Binder side chains against the nucleoside diphosphate kinase regulator

The target is the nucleoside diphosphate kinase regulator from Hyphomicrobiales.

Target sequence: MKKHVKNPRMPSIVIGETDHERLNNLVFGGAGRLPEISDGLLRELERARVVADVSVPWNVVRMGSTVEYETDTGDARRVTLVFPKDADISEGKISILTPIGTALLGLAAGQTMHWTARDDRQHKLTVLAVTGMS

Starting binder, the first template: SNDEEMDLQILEIINYVFLDEIIIKGDEEAKEMFKELREMRKDPKKRKEAFEIAMKLLEEYLR

Predicted structure:
Amino acid sequence: MKKHVKNPRMPSIVIGETDHERLNNLVFGGAGRLPEISDGLLRELERARVVADVSVPWNVVRMGSTVEYETDTGDARRVTLVFPKDADISEGKISILTPIGTALLGLAAGQTMHWTARDDRQHKLTVLAVTGMS
Amino acid sequence: SNDEEMDLQILEIINYVFLDEIIIKGDEEAKEMFKELREMRKDPKKRKEAFEIAMKLLEEYLR
């Protein structure tokens, strides 16, 4: 009898081999790792479908993607998904080691991400466009 | 080194705890606090203070 119930949270992401290797090195890397911050990304990486870099769909968020999004207030904004050392949310560079950064990884244009804050308020972010580097 | 570790940890924490307030809510006060902490960590004399503030914010965020 199986003891595991599949997590209803969502399909495994598709991730390129290069990003998968770099992100694993990040999560298991030394001094910069804080378990409270990295646990979400670790869980996503453990269940990700790893493919060749060229096989990652063009409209899917990957490391370095710039993501145009719409918030609950309807404002359109733009962020770039980066590694922690390059992060500056005041400049729109969000770390992969954040709940939103982790949730953006692997999303495609048109998809909405949801999460519940500590006060049980649901936050919503809808991806409008993904621009990878050409 | 302990200084490099503290610098990276401050950066990871402030980008983590301020994300919703800045990116989702557009809170200008949060944006200014983020910028202040980011600048404080660059000053070796203020880095430990910035770390202590960041750790307290993280603890409150995770509570």
């Amino acid at each position: 009898m199986k003891k595991h119930v599949k997590n209803p949270r969502m399909p495994s992401i598709v991730i390129g081999e290069t990003d998968h290797e770099r992100l694993n090195n990040l999560v298991f890397g030394g001094a910069g790792r804080l378990p409270e911050i990295s646990d979400g990304l670790l869980r996503e990486l453990e269940r990700a479908r790893v493919v060749a870099d060229v096989s990652v769909p063009w409209n899917v968020v990957r490391m370095g993607s710039t993501v145009e999004y719409e918030t609950d207030t309807g404002d359109a904004r733009r962020v770039t998904l980066v590694f922690p050392k390059d992060a500056d949310i005041s400049e729109g560079k969000i770390s992969i080691l954040t709940p939103i950064g982790t949730a953006l990884l692997g999303l495609a244009a048109g998809q909405t991400m949801h999460w519940t804050a500590r006060d049980d308020r649901q936050h919503k972010l809808t991806v409008l466009a993904v621009t990878g580097m050409s | 080194s302990n200084d490099e570790e503290m610098d990276l940890q401050i950066l990871e924490i402030i980008n983590y705890v301020f994300l919703d307030e800045i990116i989702i809510k557009g809170d200008e006060e949060a944006k200014e606090m983020f910028k202040e902490l980011r600048e404080m960590r660059k000053d070796p004399k203020k880095r430990k203070e910035a770390f202590e503030i960041a750790m307290k914010l993280l603890e409150e965020y995770l509570r």

All structures and outcomes here come from computed predictions, not from measurements.

Round 1. Binder Ile23 lies against target Val79 and Ile94, and its backbone hydrogen-bonds to Tyr69. What does the replacement I23M do?

Result: The modelled interaction is about the same, so the template, the best design so far, stays. Met23 keeps the packing, adds target Ile89 and moves its backbone bond to Arg77. Either hydrophobic side chain seems to suit this patch.

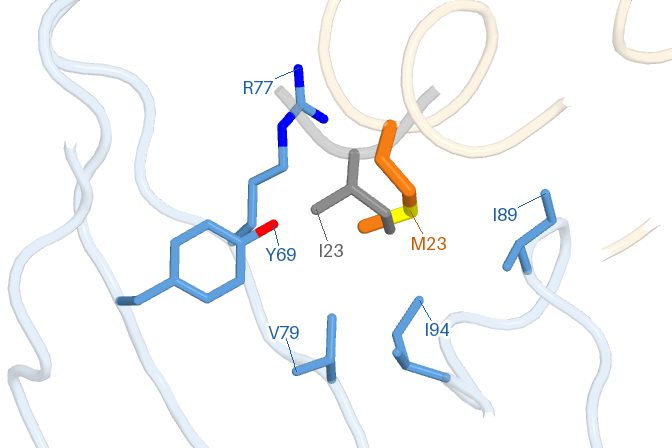
I23M near target Tyr69, Arg77, Val79, Ile89 and Ile94, with the old side chain gray, the new one orange and target residues blue. These views use one predicted model apiece and draw its polar contacts as dashes; the text counts only contacts that most of the models share.

Round 2. Binder Leu8 only grazes target Gly32, and binder Phe18 only grazes target Ile89. What happens with L8F and F18A together?

Result: The modelled interaction gets weaker, and neither replacement is kept. The binder cannot be placed reliably on the target, so there are no contacts to explain the loss or to show which replacement causes it.

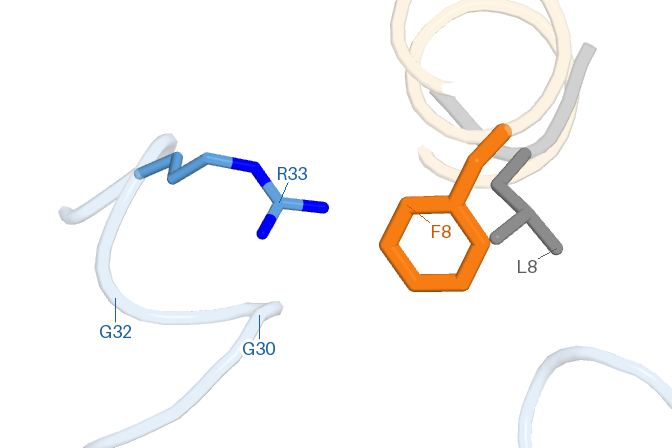
L8F beside target Gly30, Gly32 and Arg33.

Round 3. Binder Glu12 brushes target residues including Arg33, Leu34 and Pro84, while binder Phe34 rests on the target loop from Asp88 to Ser90. How do E12S and F34M fare?

Result: Little changes in the modelled interaction, and the template stands. Ser12 lightly touches target Ile37, Pro84 and Leu97, and Met34 packs only against Ile89. A new salt bridge from binder Glu5 to target Arg33 may offset the reduced loop contact.

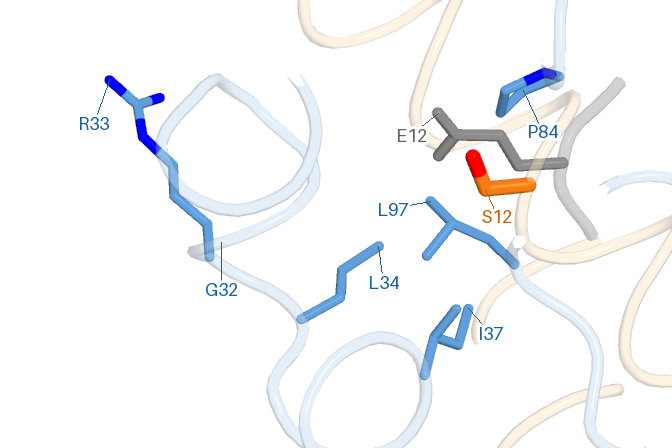
E12S among target Arg33, Leu34, Ile37, Pro84 and Leu97.

Round 4. Binder Ile24 sits against target Ile100 and Trp115, which binder Asp20 scarcely reaches. What follows from D20Q with I24V?

Result: The modelled interaction holds roughly steady, and the pair is set aside. Gln20 meets target Ala117, while the shorter Val24 retains only a faint contact with Ile100. Packing gained and packing lost may cancel.

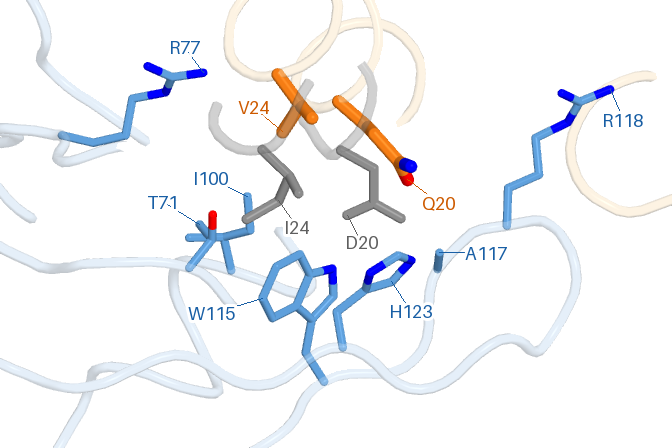
I24V and D20Q near target Ile100, Trp115 and Ala117.

Round 5. Binder Asp20 is still at the edge of target Ile100 and Trp115, and binder Phe34 covers target Asp88 to Ser90. What do D20V and F34I bring?

Result: This pair weakens the modelled interaction and is dropped. No dependable arrangement of the complex emerges. Both new side chains branch close to the backbone, which can destabilize helices, but that explanation is conjecture.

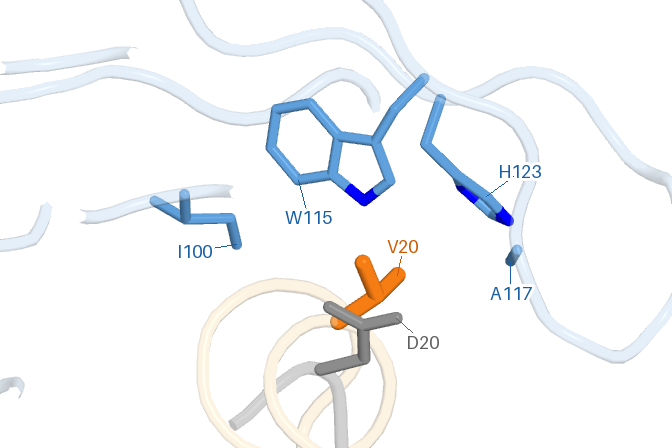
D20V near target Ile100, Trp115, Ala117 and His123.

Round 6. Binder Tyr61, in the third helix, hydrogen-bonds through its backbone to target Arg118. What is the effect of Y61D?

Result: The modelled interaction is essentially unchanged, and Tyr61 stays. Asp61 packs against target Arg118 and forms a salt bridge with it, while binder Asp20 bonds to that arginine's backbone. The cost of drawing charged groups out of water may absorb the benefit.

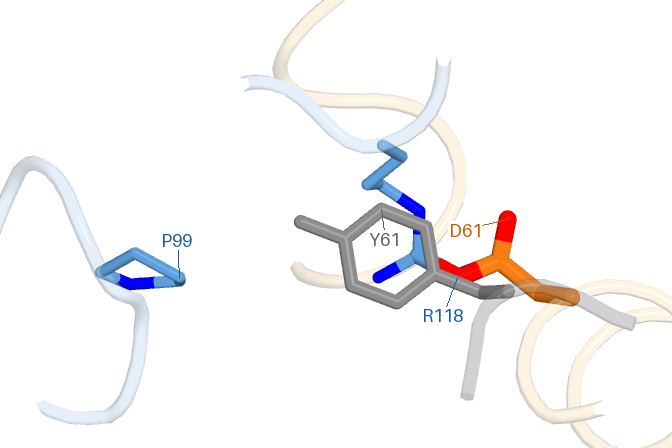
Y61D with target Pro99 and Arg118.

Round 7. Binder Asp20 skims target Ile100 and Trp115, and binder Phe34 leans on target Asp88, Ile89 and Ser90. How does D20E with F34Y compare?

Result: The modelled interaction gets much stronger, and this design becomes the template. Tyr34 packs against target Ile89 and hydrogen-bonds to its backbone, while Glu20 only brushes Ala117 and Arg118. Loops often leave backbone groups free for a partner, so the tyrosine hydroxyl is a plausible cause, though this round cannot separate the two replacements.

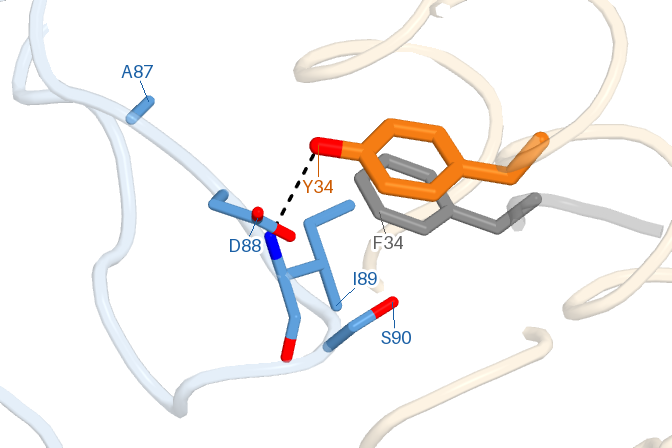
F34Y beside target Ala87, Asp88, Ile89 and Ser90.

Round 8. Binder Phe18 just reaches target Ile89, and binder Leu19 nestles among target Ile89, Ile94, Thr98 and Ile100. What comes of F18I and L19W?

Result: A weaker modelled interaction leaves the template in place. Ile18 still grazes target Ile89. Trp19 keeps target Thr98 and Ile100 but trades Ile89 and Ile94 for Pro99 and Trp115. Its large ring may fit poorly, or the binder may miss Phe18.

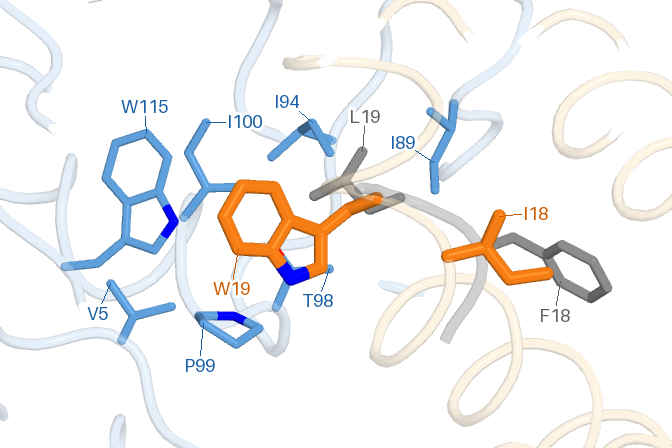
L19W and F18I among target Ile89, Ile94, Thr98, Pro99, Ile100 and Trp115.

Round 9. Binder Lys31, in the second helix, lies against target Ser90. What does K31L do alone?

Result: It strengthens the modelled interaction and joins the template. Leu31 touches the same serine, and binder Ile24 picks up contact with target Trp115. The contacts at position 31 do not explain the gain, though leucine may be easier to bury beside the loop than a charged lysine.

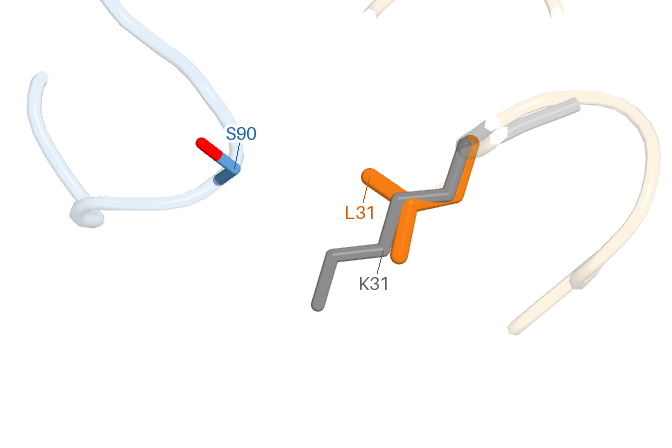
K31L next to target Ser90.

Round 10. In this template binder Leu8 meets target Lys85, and binder Ile22 meets target Ile89. Where do L8Y and I22P lead?

Result: The modelled interaction gets much weaker, and both are discarded. Tyr8 makes only glancing contact with target Arg33, Pro22 still meets Ile89, and binder Tyr61 loses its backbone bond to target Arg118. Proline lacks the backbone hydrogen that helices use and may distort the first helix, although Tyr8 could share the blame.

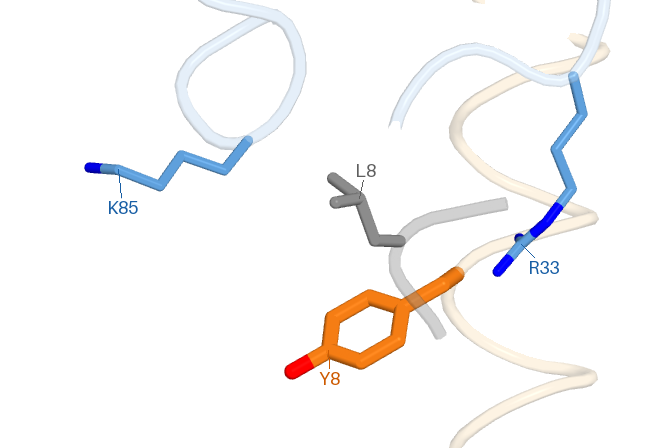
L8Y with target Arg33 and Lys85.

Round 11. Binder Phe18 has only a marginal contact with target Ile89. How does the design respond to F18G?

Result: The modelled interaction weakens sharply, so Phe18 remains. Gly18 is also marginally in touch with target Ile89, and binder Glu20 now lies near the like charge of target Asp119. These small shifts hardly explain so large a loss. The ring may support the binder's own fold, and flexible glycine probably loosens the helix.

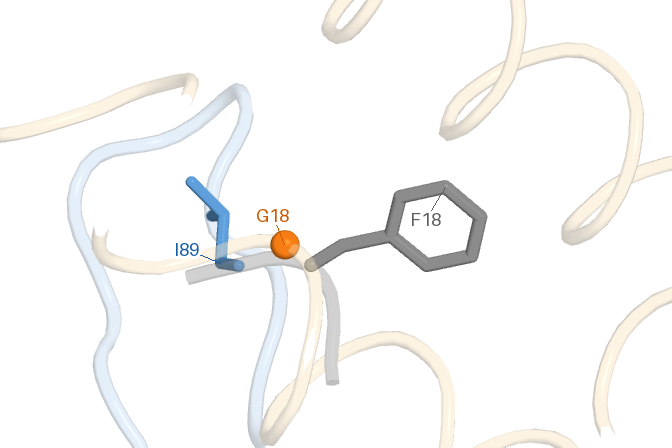
F18G next to target Ile89.

Round 12. Binder Ile24 contacts target Ile100 and Trp115, and binder Leu58 contacts target Leu34 and Ile37. What about I24L with L58F?

Result: There is no clear shift in the modelled interaction, and the template is retained. Leu24 keeps target Trp115 and exchanges Ile100 for His123, while Phe58 adds Glu36 to its neighbours. Both positions appear to tolerate another hydrophobic shape.

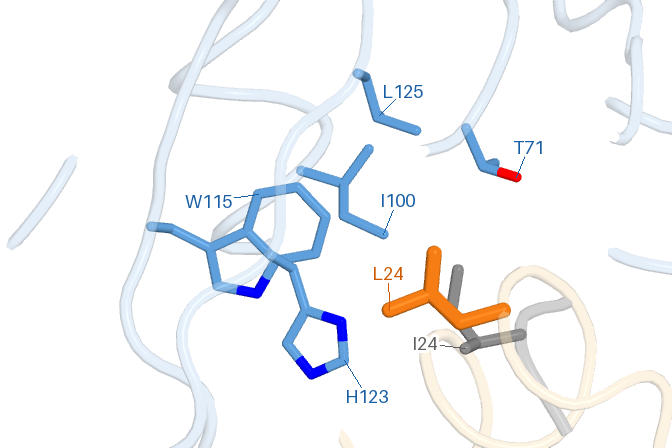
I24L near target Ile100, Trp115 and His123.

Round 13. Binder Glu12 now forms a salt bridge with target Arg33 and rests on Pro84, while binder Leu19 touches target Ile89, Ile94, Thr98 and Ile100. What happens with E12L and L19V?

Result: The modelled interaction gets stronger, and both enter the template. Leu12 settles among target Ala31, Leu34, Pro84 and Leu97, and binder Glu5 takes over the salt bridge. Val19 gives up target Ile94, which binder Ile23 now meets. Leucine probably suits the nonpolar patch better than glutamate, although Val19 may also contribute.

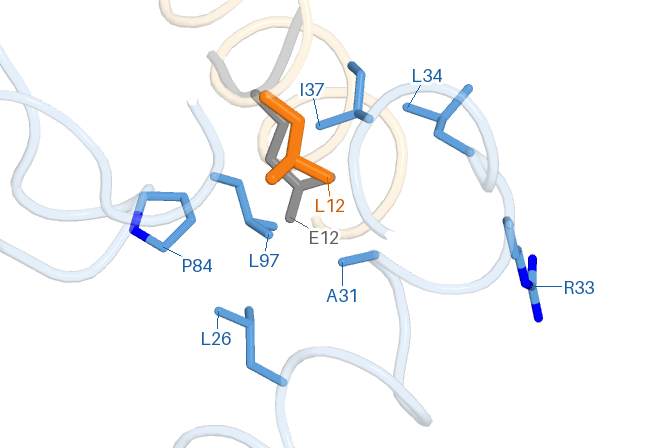
E12L among target Ala31, Arg33, Leu34, Pro84 and Leu97.

Round 14. Binder Tyr34 lies on target Asp88 and Ile89, bonding to the latter's backbone, and binder Leu62 touches target Glu36. How do Y34F and L62F fare?

Result: Together they make the modelled interaction weaker, and the template stands. Both phenylalanines keep the earlier packing partners, but the hydrogen bond to target Ile89 disappears. The missing hydroxyl is the likely reason, though an effect of Phe62 cannot be excluded.

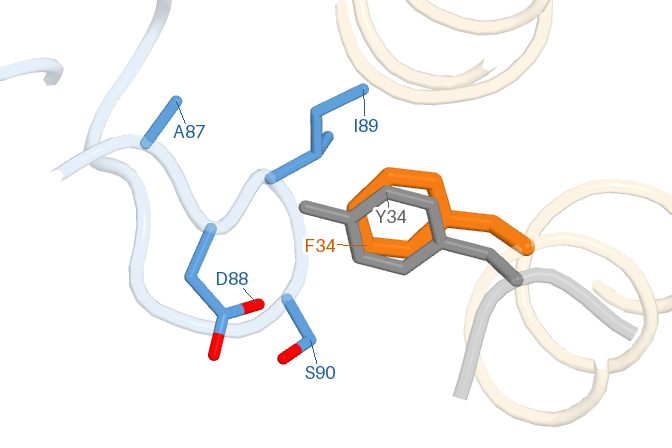
Y34F beside target Ala87, Asp88, Ile89 and Ser90.

Round 15. Near the binder's end, Glu60 brushes target Arg118 and Arg63 brushes target Met1. What do E60N and R63M do?

Result: The modelled interaction stays about level, and neither is adopted. The backbone of Asn60 hydrogen-bonds to target Arg118, and Met63 finds no consistent partner. These peripheral side chains seem to matter little.

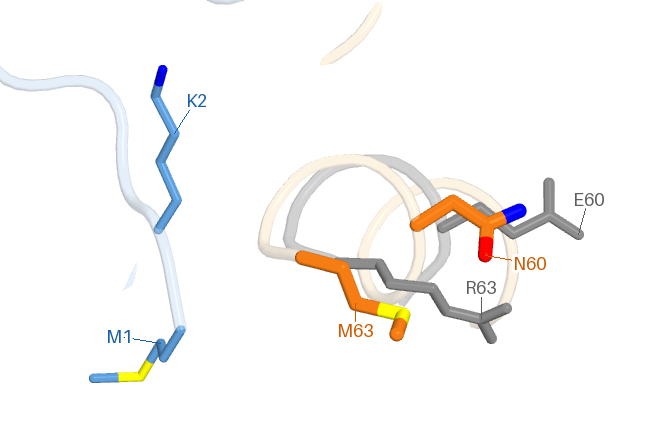
E60N and R63M with target Met1 and Lys2.

Round 16. Binder Leu12 is surrounded by target Ala31, Leu34, Pro84 and Leu97. What follows from L12G?

Result: The modelled interaction gets weaker, so Leu12 is kept. Gly12 only skims target Ile37. Binder Glu5 loses its salt bridge to target Arg33, and binder Gln9 its contact with target Leu34. Glycine probably leaves the hydrophobic patch uncovered and may make the helix less steady.

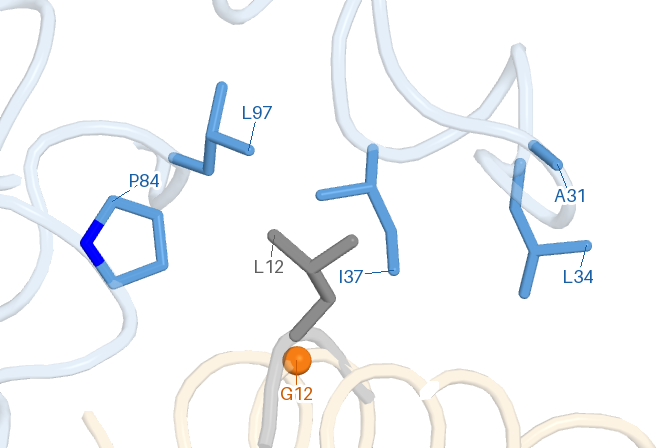
L12G among target Ala31, Leu34, Ile37, Pro84 and Leu97.

Round 17. Binder Tyr34 has its packing on target Asp88 and Ile89 and its bond to the loop backbone, and binder Leu62 rests on target Glu36. What is the effect of Y34V with L62M?

Result: The modelled interaction becomes far weaker, and the pair is left out. Met62 still meets target Glu36, but Val34 has no lasting contact with the target, and binder Val19 loses target Ile89. Valine at position 34 appears too short to reach the loop, which seems a likelier cause than Met62.

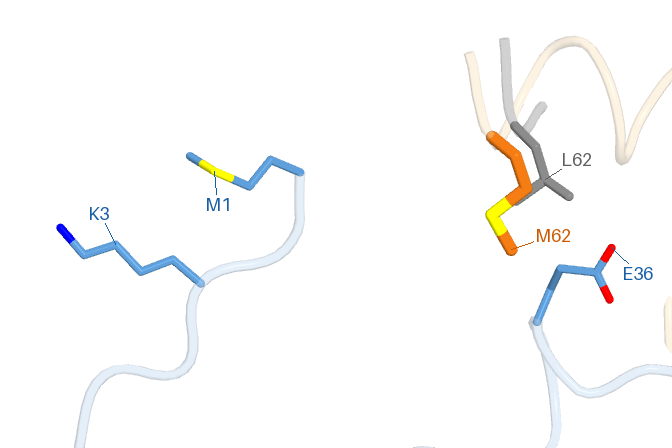
L62M with target Met1, Lys3 and Glu36.

The best design overall is the template from round 13, which carries E12L, L19V, D20E, K31L and F34Y. Its modelled interaction is much stronger than that of the starting binder, and its interface is predicted with confidence.

Final sequence: SNDEEMDLQILLIINYVFVEEIIIKGDEEALEMYKELREMRKDPKKRKEAFEIAMKLLEEYLR

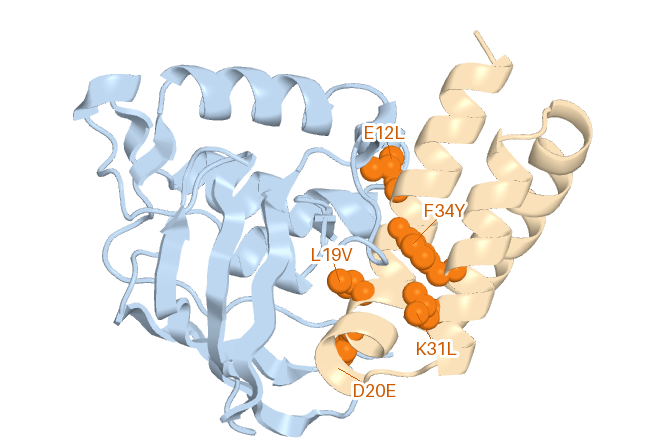
The whole final complex, with the target pale blue, the binder pale orange and side chains that differ from the start as orange spheres.

The predictions favor a binder whose first helix offers a largely hydrophobic face. Leucine at position 12 covers the patch around target Leu34, Pro84 and Leu97, and binder Tyr16 lies against target Ile37, Thr98 and Pro99. A modest aliphatic side chain at binder position 19, with hydrophobic residues at 22 to 24, covers target Ile89, Ile94 and Ile100. Binder Phe18 is favored despite its slight contact, since every design that replaces it has a weaker modelled interaction.

Against the target loop from Ala87 to Ser90, the predictions favor leucine at binder position 31 and tyrosine at 34, which supplies both a ring for packing and a hydroxyl for the loop backbone. Salt bridges from binder Arg38 to target Asp88 and from binder Glu5 to target Arg33 accompany this packing, though neither binder residue is varied here. An added salt bridge at position 61 brings no predicted gain.

The predictions disfavor glycine at binder positions 12 and 18. With less certainty, because each comes paired with another replacement, they also disfavor proline at 22, tryptophan at 19, aromatic rings at 8, valine at 20, and valine or isoleucine at 34.